# Reading a nanobody's interface with centrin 1

The starting design is a nanobody modelled against mammalian centrin 1, a calcium-binding protein, with its CDR2 loop lying among the target's helices.

Target sequence: MASNYKKSSLGSAAQRKKMCPKPELTEDQKQEIREAFDLFDTDGTGTIDVKELKVAMRALGFEPKKEEIKKMITDIDKEGTGKISFNDFLAVMTQKMAEKDTKEEILKAFRLFDDDETGKISFKNLKRVAKELGENLTDEELQEMIDEADRDGDGEVNEQEFLRIMKKTSLY

Starting nanobody: EVQLVESGGGLVQAGGSLRLSCAASGSTKFISVRGWYRQAPGKQRVVVASIQIFFIKIYSNSVKGRFTISRDNAKNTVYLQMNSLKPEDTAVYYCWLEDRNGPAYWGQGTQVTVSS

This is the structural model for those sequences.
């Protein structure tokens, strides 16, 4: 019984923000991750060389940038052993696959908003979708959504702005 | 400060359905992300479903087609309709709210147990 009343008395809310819930993969996705890891665990030790991380990720269809790989290795191999366990690889790939799946869902939604194919979500587009979804929002609330996402100030939301605001407010 | 209260958990047979509710009190903005995560015994917390800004609903692959997230802004409540439940769905389910510039909030959790 961890109630809202007790969490403030424990003073741990800021610490819990670092422990974001992990995404959940399908069994097929977990199997893909296992197969990619096993390709490089040729000795069957349950570990792979950190130098193999980029190639293992490429086997799963990811192309991480140099800085991303450096950060991942630093986060995984804190002791400097030069080795990555399967559990470490699974955790990284679980997050990466969830981010890819989320991006694909977000872009599908963008295209549904942009039904007049201008490349941007207008207030008219947003109001139409809100009505179709049965959302009872005022024009002021709809405008606030546009304003929150609109970085270039043109009154509409392009794909890049849409992706950015979705990632900013994501649970991940 | 925002308080979240989950309800609707319980024991159900496989193939059954449950509807979870999460009532939020306090000052929340419409554009806040709201969602559900779950934690099975001995396992890490996992995201189940969320409602993002612009009405985008995101589901984990393990629940797509079976679970539906929805919200009622007038009642400041978010729901999780869980259909075709499996023993693997057994967990404590937590409601989660994240303001765009503020902290994340979560409730006490509600137990869902799916018997085979």
């Amino acid at each position: 019984m961890a109630s809202n009343y007790k969490k403030s008395s424990l003073g741990s809310a800021a610490q819990r923000k670092k422990m974001c819930p992990k995404p959940e993969l399908t069994e097929d996705q977990k199997q893909e991750i296992r197969e990619a890891f096993d390709l490089f665990d040729t000795d069957g030790t349950g570990t792979i060389d950190v130098k193999e991380l980029k190639v293992a990720m490429r086997a799963l269809g990811f192309e991480p940038k140099k800085e991303e790989i450096k950060k991942m290795i630093t986060d995984i191999d804190k002791e400097g052993t030069g080795k990555i366990s399967f559990n470490d690889f699974l955790a990284v790939m679980t997050q990466k696959m969830a981010e890819k799946d989320t991006k694909e869902e977000i872009l599908k939604a963008f295209r549904l908003f942009d039904d007049d194919e201008t490349g941007k979500i207008s207030f008219k587009n947003l109001k139409r979708v809100a009505k179709e979804l049965g959302e009872n929002l005022t024009d002021e609330e709809l405008q606030e959504m546009i304003d929150e996402a609109d970085r270039d100030g043109d009154g509409e939301v392009n794909e890049q702005e849409f992706l950015r605001i979705m990632k900013k407010t994501s649970l991940y | 400060e925002v308080q979240l209260v989950e309800s609707g958990g319980g024991l159900v047979q496989a193939g059954g359905s449950l509807r979870l509710s999460c009532a939020a009190s306090g000052s929340t903005k419409f554009i806040s992300v709201r969602g559900w995560y779950r934690q099975a015994p001995g396992k890490q917390r996992v995201v189940v479903a969320s409602i993002q800004i612009f009405f985008i609903k995101i589901y984990s692959n393990s629940v797509k087609g079976r679970f539906t997230i929805s919200r009622d802004n007038a009642k400041n409540t978010v729901y999780l309709q869980m259909n075709s439940l499996k023993p693997e769905d057994t967990a404590v389910y937590y409601c989660w709210l994240e303001d765009r510039n503020g902290p994340a909030y979560w409730g006490q959790g509600t137990q869902v147990t799916v018997s085979s």

Numbering runs sequentially along each chain, with no antibody scheme. In the binder's CDR2, Ile53, Phe54, Phe55 and Ile56 meet largely hydrophobic side chains. Binder Lys29 and Arg100 form salt bridges with target Glu144 and Glu148, while the framework rests against target Pro21, Lys22 and Glu24.

All structures and binding effects here are computed, not measured. Each mutant is built on the working design, the best so far, and its replacements are kept only if predicted binding improves.

## Mutant 1

Could Gly35 to Lys, Phe54 to Leu and Asn101 to Lys give the binder a tighter hold?

Prediction: No, a looser hold.

Binder Phe54 sits among target Phe113, Leu126, Met145 and Phe162, whereas binder Gly35 and Asn101 make little or no contact. The smaller leucine may underfill that pocket, but the mutant cannot be placed reliably, so the cause is uncertain.

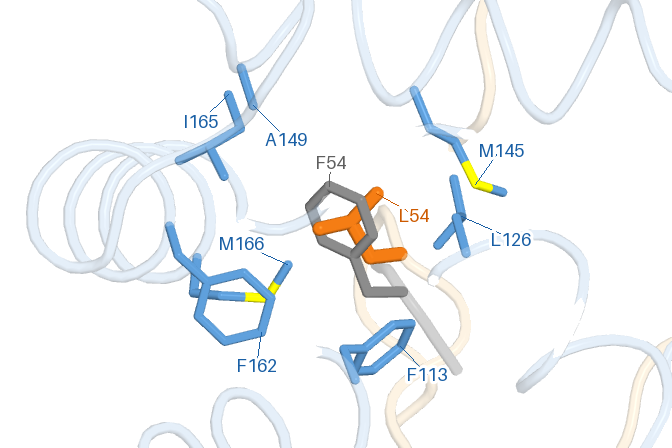
Phe54 to Leu, old side chain gray and new orange, with target residues including Phe113, Leu126 and Phe162 in blue. These views use one predicted model apiece and draw its polar contacts as dashes; the text goes by what most predictions agree on, which may be fewer bonds.

## Mutant 2

Do Phe54 to His, Phe55 to Tyr and Ile58 to Leu hurt or help binding?

Prediction: They hurt badly.

Binder Phe55 lies against target Leu126, Leu133 and Leu137, beside the Phe54 pocket, while binder Ile58 only grazes the surface. No dependable pose emerges, but burying more polar rings in such oily surroundings is plausibly costly.

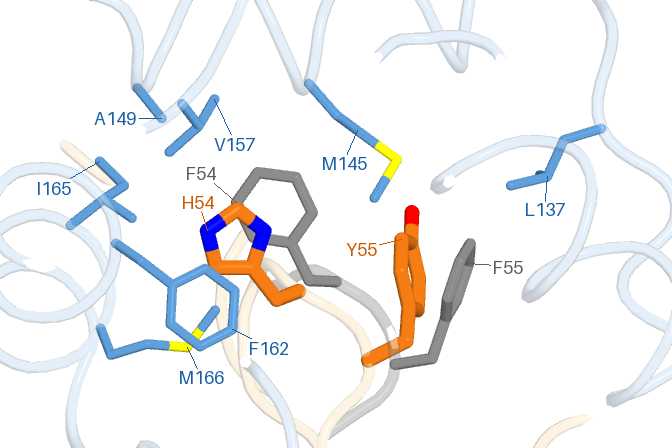
Phe54 to His and Phe55 to Tyr, overlaid on the earlier pose near target Leu137, Met145 and Phe162.

## Mutant 3

Good or bad for binding: Phe54 to Ile, Phe55 to Leu and Tyr105 to Leu?

Prediction: Very bad.

Binder Tyr105 has no lasting contact, which points suspicion at the phenylalanines. Their substitutes remain hydrophobic, so size and shape may matter too, though the new contacts cannot be established.

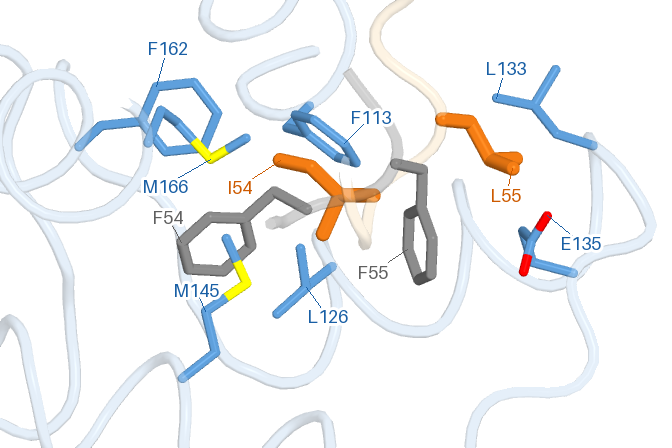
Phe54 to Ile and Phe55 to Leu among target Phe113, Leu126, Leu133 and Met145.

## Mutant 4

Could Lys29 to Arg, Val33 to Ser and Glu98 to His tighten the hold?

Prediction: No, the hold stays similar.

Binder Arg29 preserves the salt bridge to target Glu144. Ser33 trades packing against target Thr169 for a hydrogen bond to its backbone, and binder position 98 stays peripheral. The pose shifts, but the exchanges appear to balance.

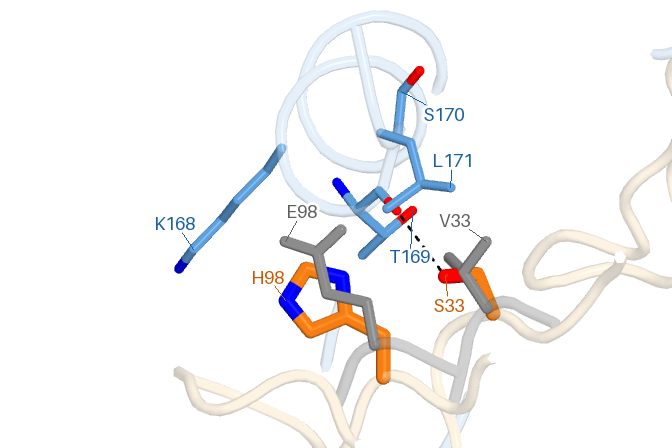
Val33 to Ser and Glu98 to His beside target Lys168 through Leu171.

## Mutant 5

Do Asn101 to Lys, Ala104 to Asn and Tyr105 to Gly hurt or help?

Prediction: Neither.

These CDR3 positions at most brush the target, before or after. Tolerance of Lys101 here suggests that mutant 1 suffers from its other replacements.

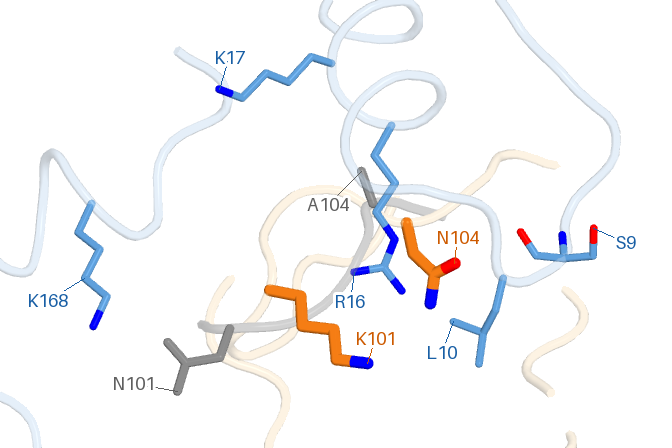
Asn101 to Lys and Ala104 to Asn near target Arg16, Lys17 and Lys168.

## Mutant 6

Good or bad for binding: Ile56 to Gly, Arg100 to Asn and Tyr105 to Phe?

Prediction: Bad.

Glycine removes the side chain touching target Ala109, Phe162 and Met166, and asparagine lacks the charge that pairs with target Glu148. Either loss could matter, and the mutant's placement is too uncertain to say more.

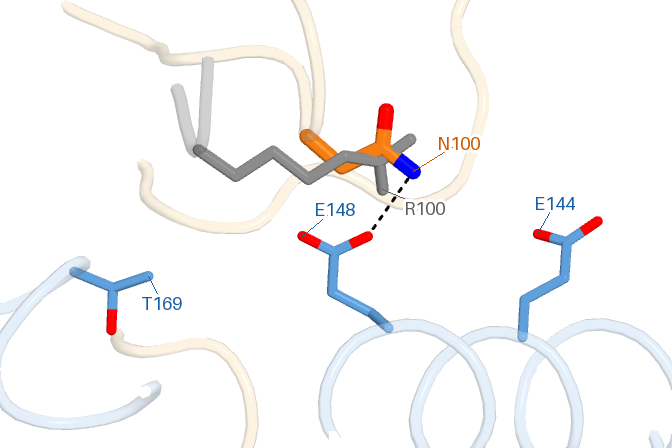
Arg100 to Asn with target Glu144, Glu148 and Thr169.

## Mutant 7

Could Phe30 to Lys and Phe54 to Trp give a tighter hold?

Prediction: Yes, a tighter hold.

In a shifted pose, binder Trp54 keeps most of phenylalanine's partners and also reaches target Ile121, Ile146 and Val157. Lys30 gives up packing against target Leu137 and Met145. Fuller occupation of the pocket probably outweighs that loss, although the replacements are not tested separately. Both enter the working design.

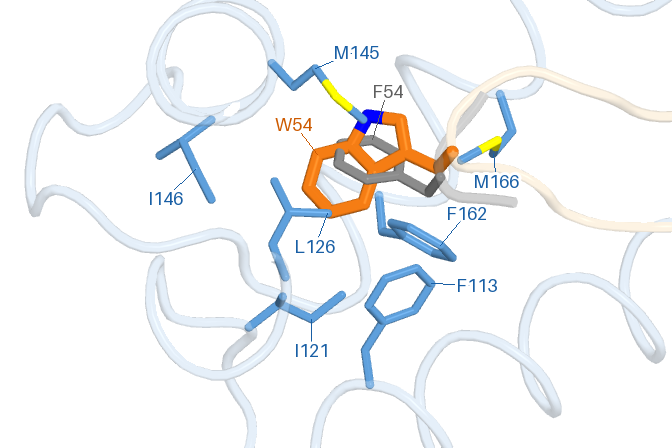
Phe54 to Trp among target Phe113, Ile121, Ile146 and Phe162.

## Mutant 8

Do Ile58 to Glu and Arg100 to Tyr hurt or help binding?

Prediction: They hurt greatly.

Tyrosine cannot keep the salt bridge to target Glu148, and glutamate brings a charge where isoleucine lightly touches target Thr102 and Tyr172. Both make the binder more negative toward an acidic target, a possible explanation with no trustworthy pose to support it.

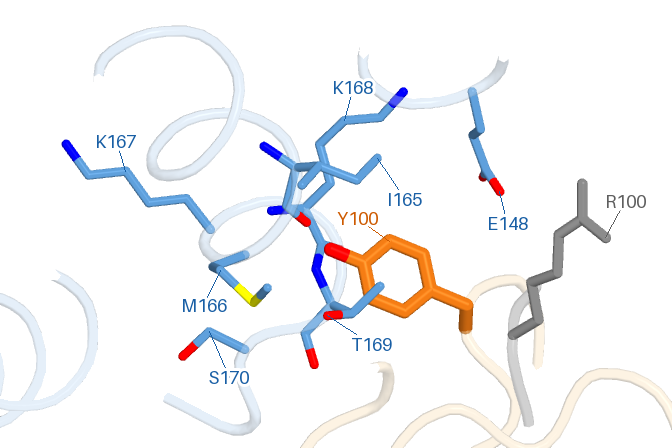
Arg100 to Tyr, overlaid on the earlier pose near target Glu148, Ile165 and Lys168.

## Mutant 9

Good or bad for binding: Val33 to Trp, Gln52 to Val and Ala104 to Trp?

Prediction: Bad.

Binder Trp104 gains packing along target Met19 to Pro21, Trp33 exchanges target Thr169 and Leu171 for Tyr172, and binder position 52 stays marginal. The binder moves, however, and its Trp96 loses target Leu171. The added bulk may disrupt more than it contributes.

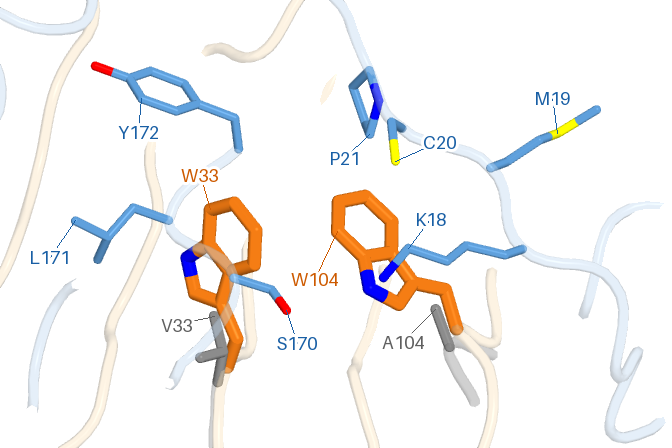
Val33 to Trp and Ala104 to Trp near target Met19, Pro21 and Tyr172.

## Mutant 10

Could Ile53 to Asn, Ile58 to Glu and Glu98 to Arg strengthen the hold?

Prediction: No, a far looser hold.

Binder Ile53 rests on target Ile165, Met166 and Thr169, a patch unlikely to suit polar asparagine. The other replacements alter charge at lightly touching positions. Without a credible pose, the blame cannot be divided.

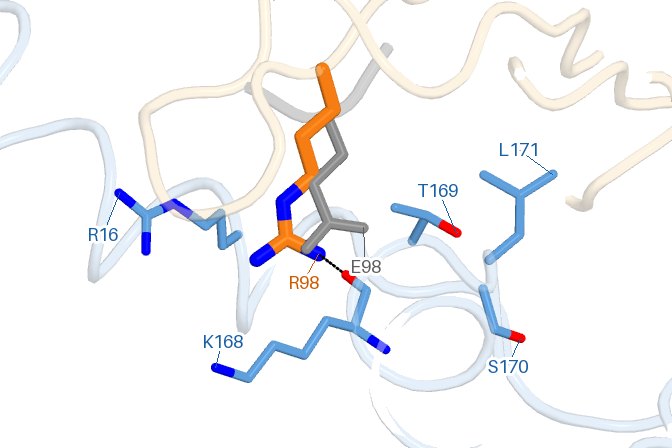
Glu98 to Arg near target Arg16, Lys168 and Ser170.

## Mutant 11

Do Phe55 to Tyr and Ile58 to Gln hurt or help?

Prediction: They hurt.

As the pose shifts, Gln58 gains hydrogen bonds to target Thr102, Ser170 and the Leu171 backbone, but Tyr55 loses phenylalanine's contact with target Ala130 and Met145. The hydroxyl may keep the ring from settling, a cost that the new hydrogen bonds apparently do not repay.

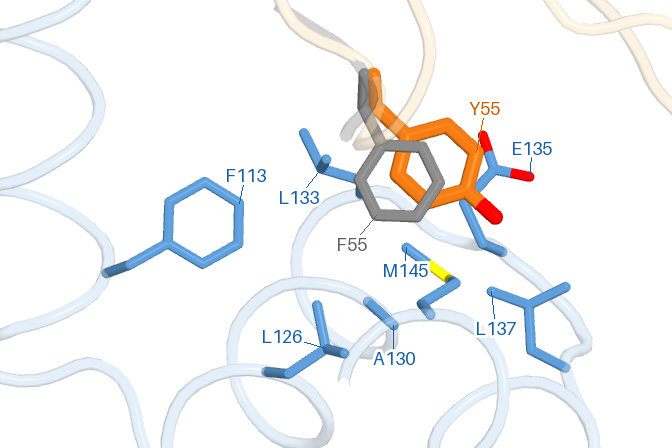
Phe55 to Tyr among target Ala130, Leu133, Leu137 and Met145.

## Mutant 12

Good or bad for binding: Trp54 to Met and Glu98 to Trp?

Prediction: Bad.

Binder Met54 stays in the pocket but no longer reaches target Phe113, Ile121, Ile146 or Val157. Trp98 adds packing against target Arg16, Lys168 and Thr169, seemingly too little to offset the emptier pocket.

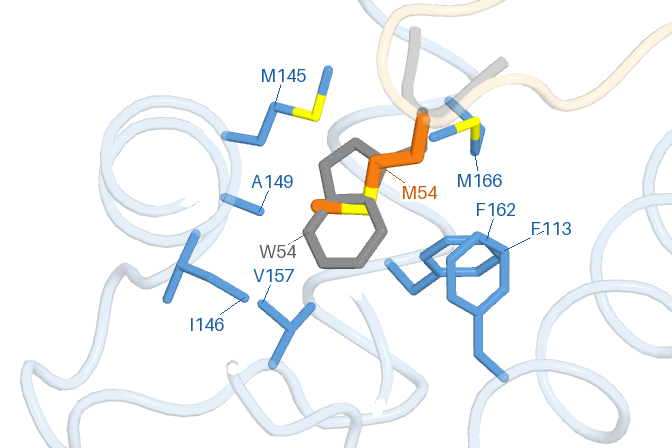
Trp54 to Met among target Phe113, Ile146, Val157 and Phe162.

## Mutant 13

Could Ala104 to Leu and Tyr105 to Phe tighten the hold?

Prediction: No, it stays much the same.

Binder Leu104 only skims target Arg16, Met19 and Cys20, and binder position 105 still has no steady partner. The pose shifts and binder Gln3 and Trp106 lose target Leu10 and Gln15, suggesting that those contacts matter little.

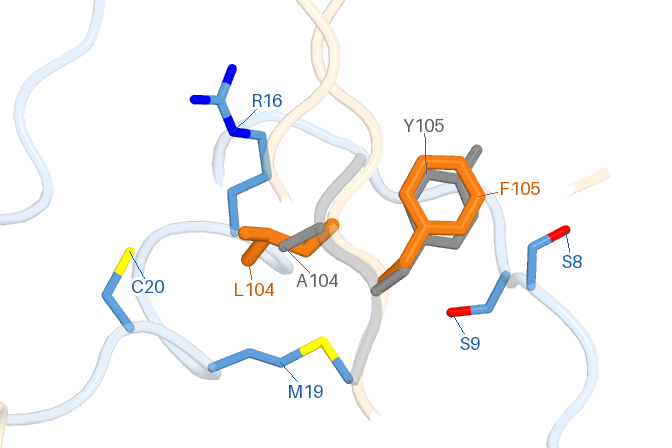
Ala104 to Leu and Tyr105 to Phe with target Arg16, Met19 and Cys20.

## Mutant 14

Do Trp54 to Phe and Pro103 to Gln hurt or help binding?

Prediction: They hurt.

Restoring phenylalanine forfeits target Ile121, Ile146 and Val157, while binder position 103 makes only glancing contact either way. Losing proline could alter CDR3, but together with mutants 7 and 12, this points to a pocket that prefers the larger ring.

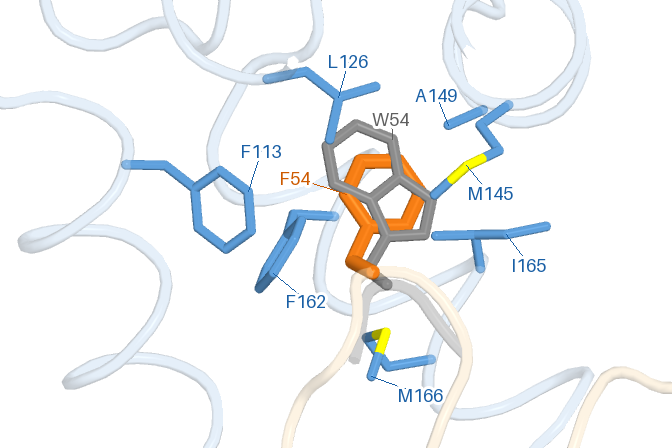
Trp54 to Phe among target Phe113, Leu126, Ala149 and Phe162.

## Mutant 15

Good or bad for binding: Lys29 to Ala, Ile56 to Met and Lys57 to Ile?

Prediction: Good.

Binder Lys29 has already lost its salt bridge in the working design, and neither position 29 nor 57 has a steady contact before or after. Flexible Met56 keeps target Ala109 and Met166, trading Phe162 for Ile106 and Tyr172.

In the adjusted pose, binder Ser50 and Gln52 gain hydrogen bonds to the backbone of the target's tail, while binder Lys64 loses its salt bridge to target Glu105. Methionine may drive the gain, but it is not isolated. All three replacements join the working design.

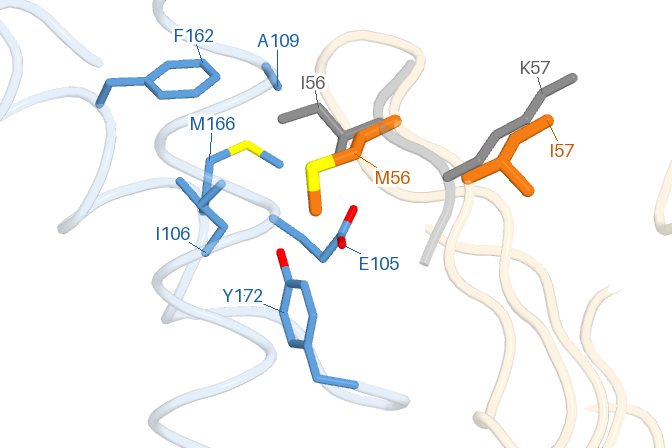
Ile56 to Met and Lys57 to Ile with target Ile106, Ala109, Met166 and Tyr172.

## Mutant 16

Could Val33 to Asn, Ile53 to Ala and Arg100 to Tyr give a firmer hold?

Prediction: No, a much looser one.

Binder Asn33 still touches target Thr169, but Ala53 falls short of target Ile165, Met166 and Thr169. Tyr100 lies against target Glu148 without pairing with its charge. Lost packing and the lost salt bridge may both contribute.

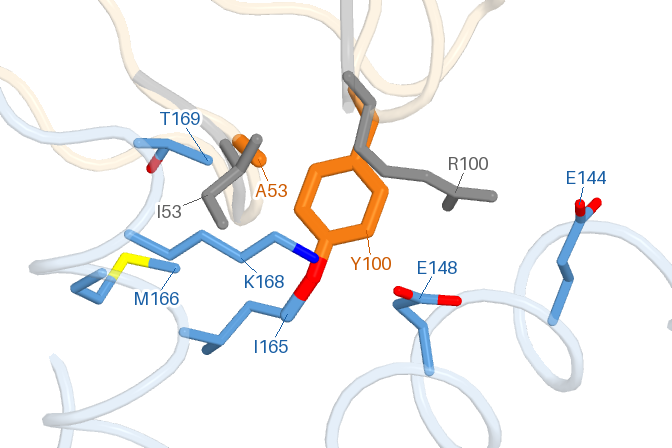
Ile53 to Ala and Arg100 to Tyr near target Glu148, Ile165 and Met166.

## Mutant 17

Do Ser32 to Leu and Asn101 to Ser hurt or help?

Prediction: They hurt severely.

Neither position holds the target before or after, so direct contacts do not explain this. The pose changes, and binder Val47 and Ser50 lose packing and a hydrogen bond, respectively, with target Leu171. An indirect effect on loop shape is possible.

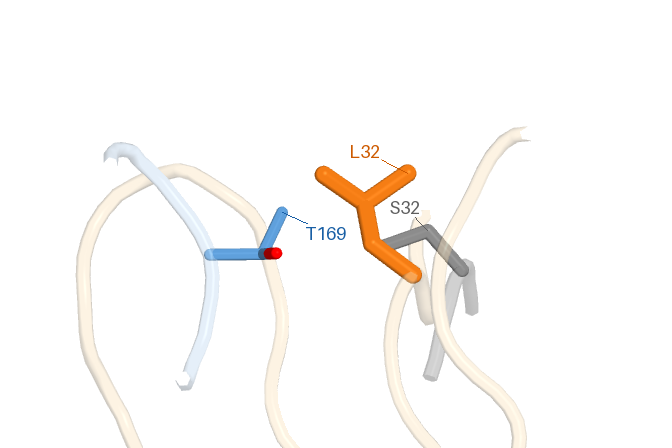
Ser32 to Leu with target Thr169.

## Mutant 18

Good or bad for the present working design's binding: Ile58 to Glu and Arg100 to Tyr?

Prediction: Very bad, as in mutant 8.

Glu58 exchanges packing against target Glu105 and Tyr172 for hydrogen bonds to target Ser170 and Leu171. Tyr100 gains packing but loses the salt bridge to target Glu148, and binder Arg45 slips off target Pro21 and Lys22. The new contacts seem poor substitutes for the old.

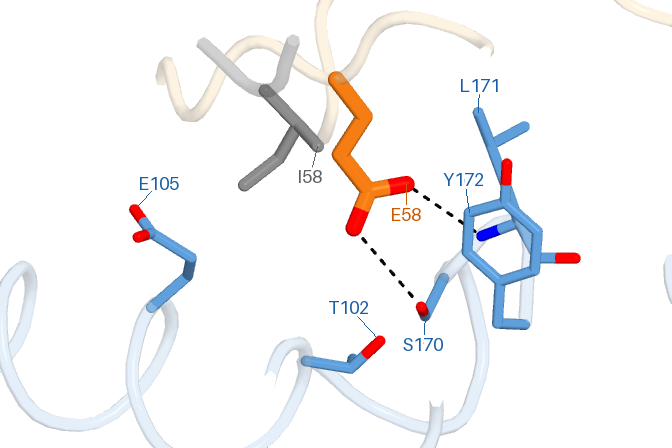
Ile58 to Glu near target Glu105, Ser170, Leu171 and Tyr172.

## What centrin 1 wants from a binder

The best design is mutant 15, carrying Lys29 to Ala, Phe30 to Lys, Phe54 to Trp, Ile56 to Met and Lys57 to Ile. Its predicted binding is far better than the starting design's, with moderate confidence in the modelled interface.

Final nanobody: EVQLVESGGGLVQAGGSLRLSCAASGSTAKISVRGWYRQAPGKQRVVVASIQIWFMIIYSNSVKGRFTISRDNAKNTVYLQMNSLKPEDTAVYYCWLEDRNGPAYWGQGTQVTVSS

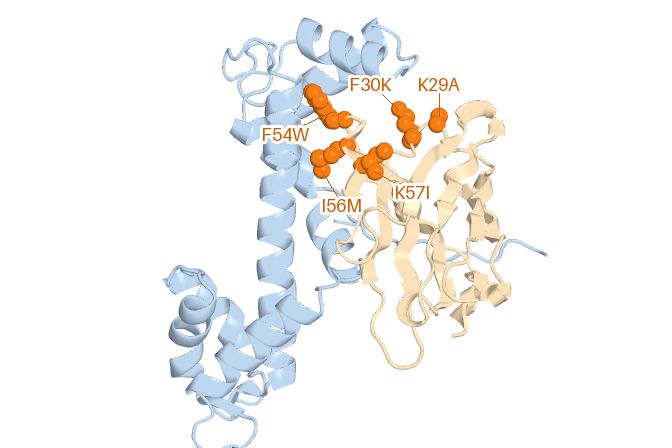
The final complex, target pale blue and binder pale orange, with side chains that differ from the start as orange spheres.

The predictions favor a large hydrophobic CDR2 tip. That means tryptophan at binder position 54 to reach target Ile121 and Val157, phenylalanine at 55 against target Ala130 and Leu137, isoleucine at 53 against target Ile165, and probably methionine at 56. Around this core, they favor keeping binder Ile58, a positive Arg100 opposite target Glu148, polar Ser50 and Gln52 along the target's tail, and the framework's contact with target Pro21 and Lys22.

Because replacements come in groups, these preferences are inferences. Binder positions 101, 104 and 105 accept some changes without predicted benefit. The predictions argue against shrinking the CDR2 tip or making it polar, combining glutamate at 58 with loss of Arg100, and possibly adding bulk at 32 or 33.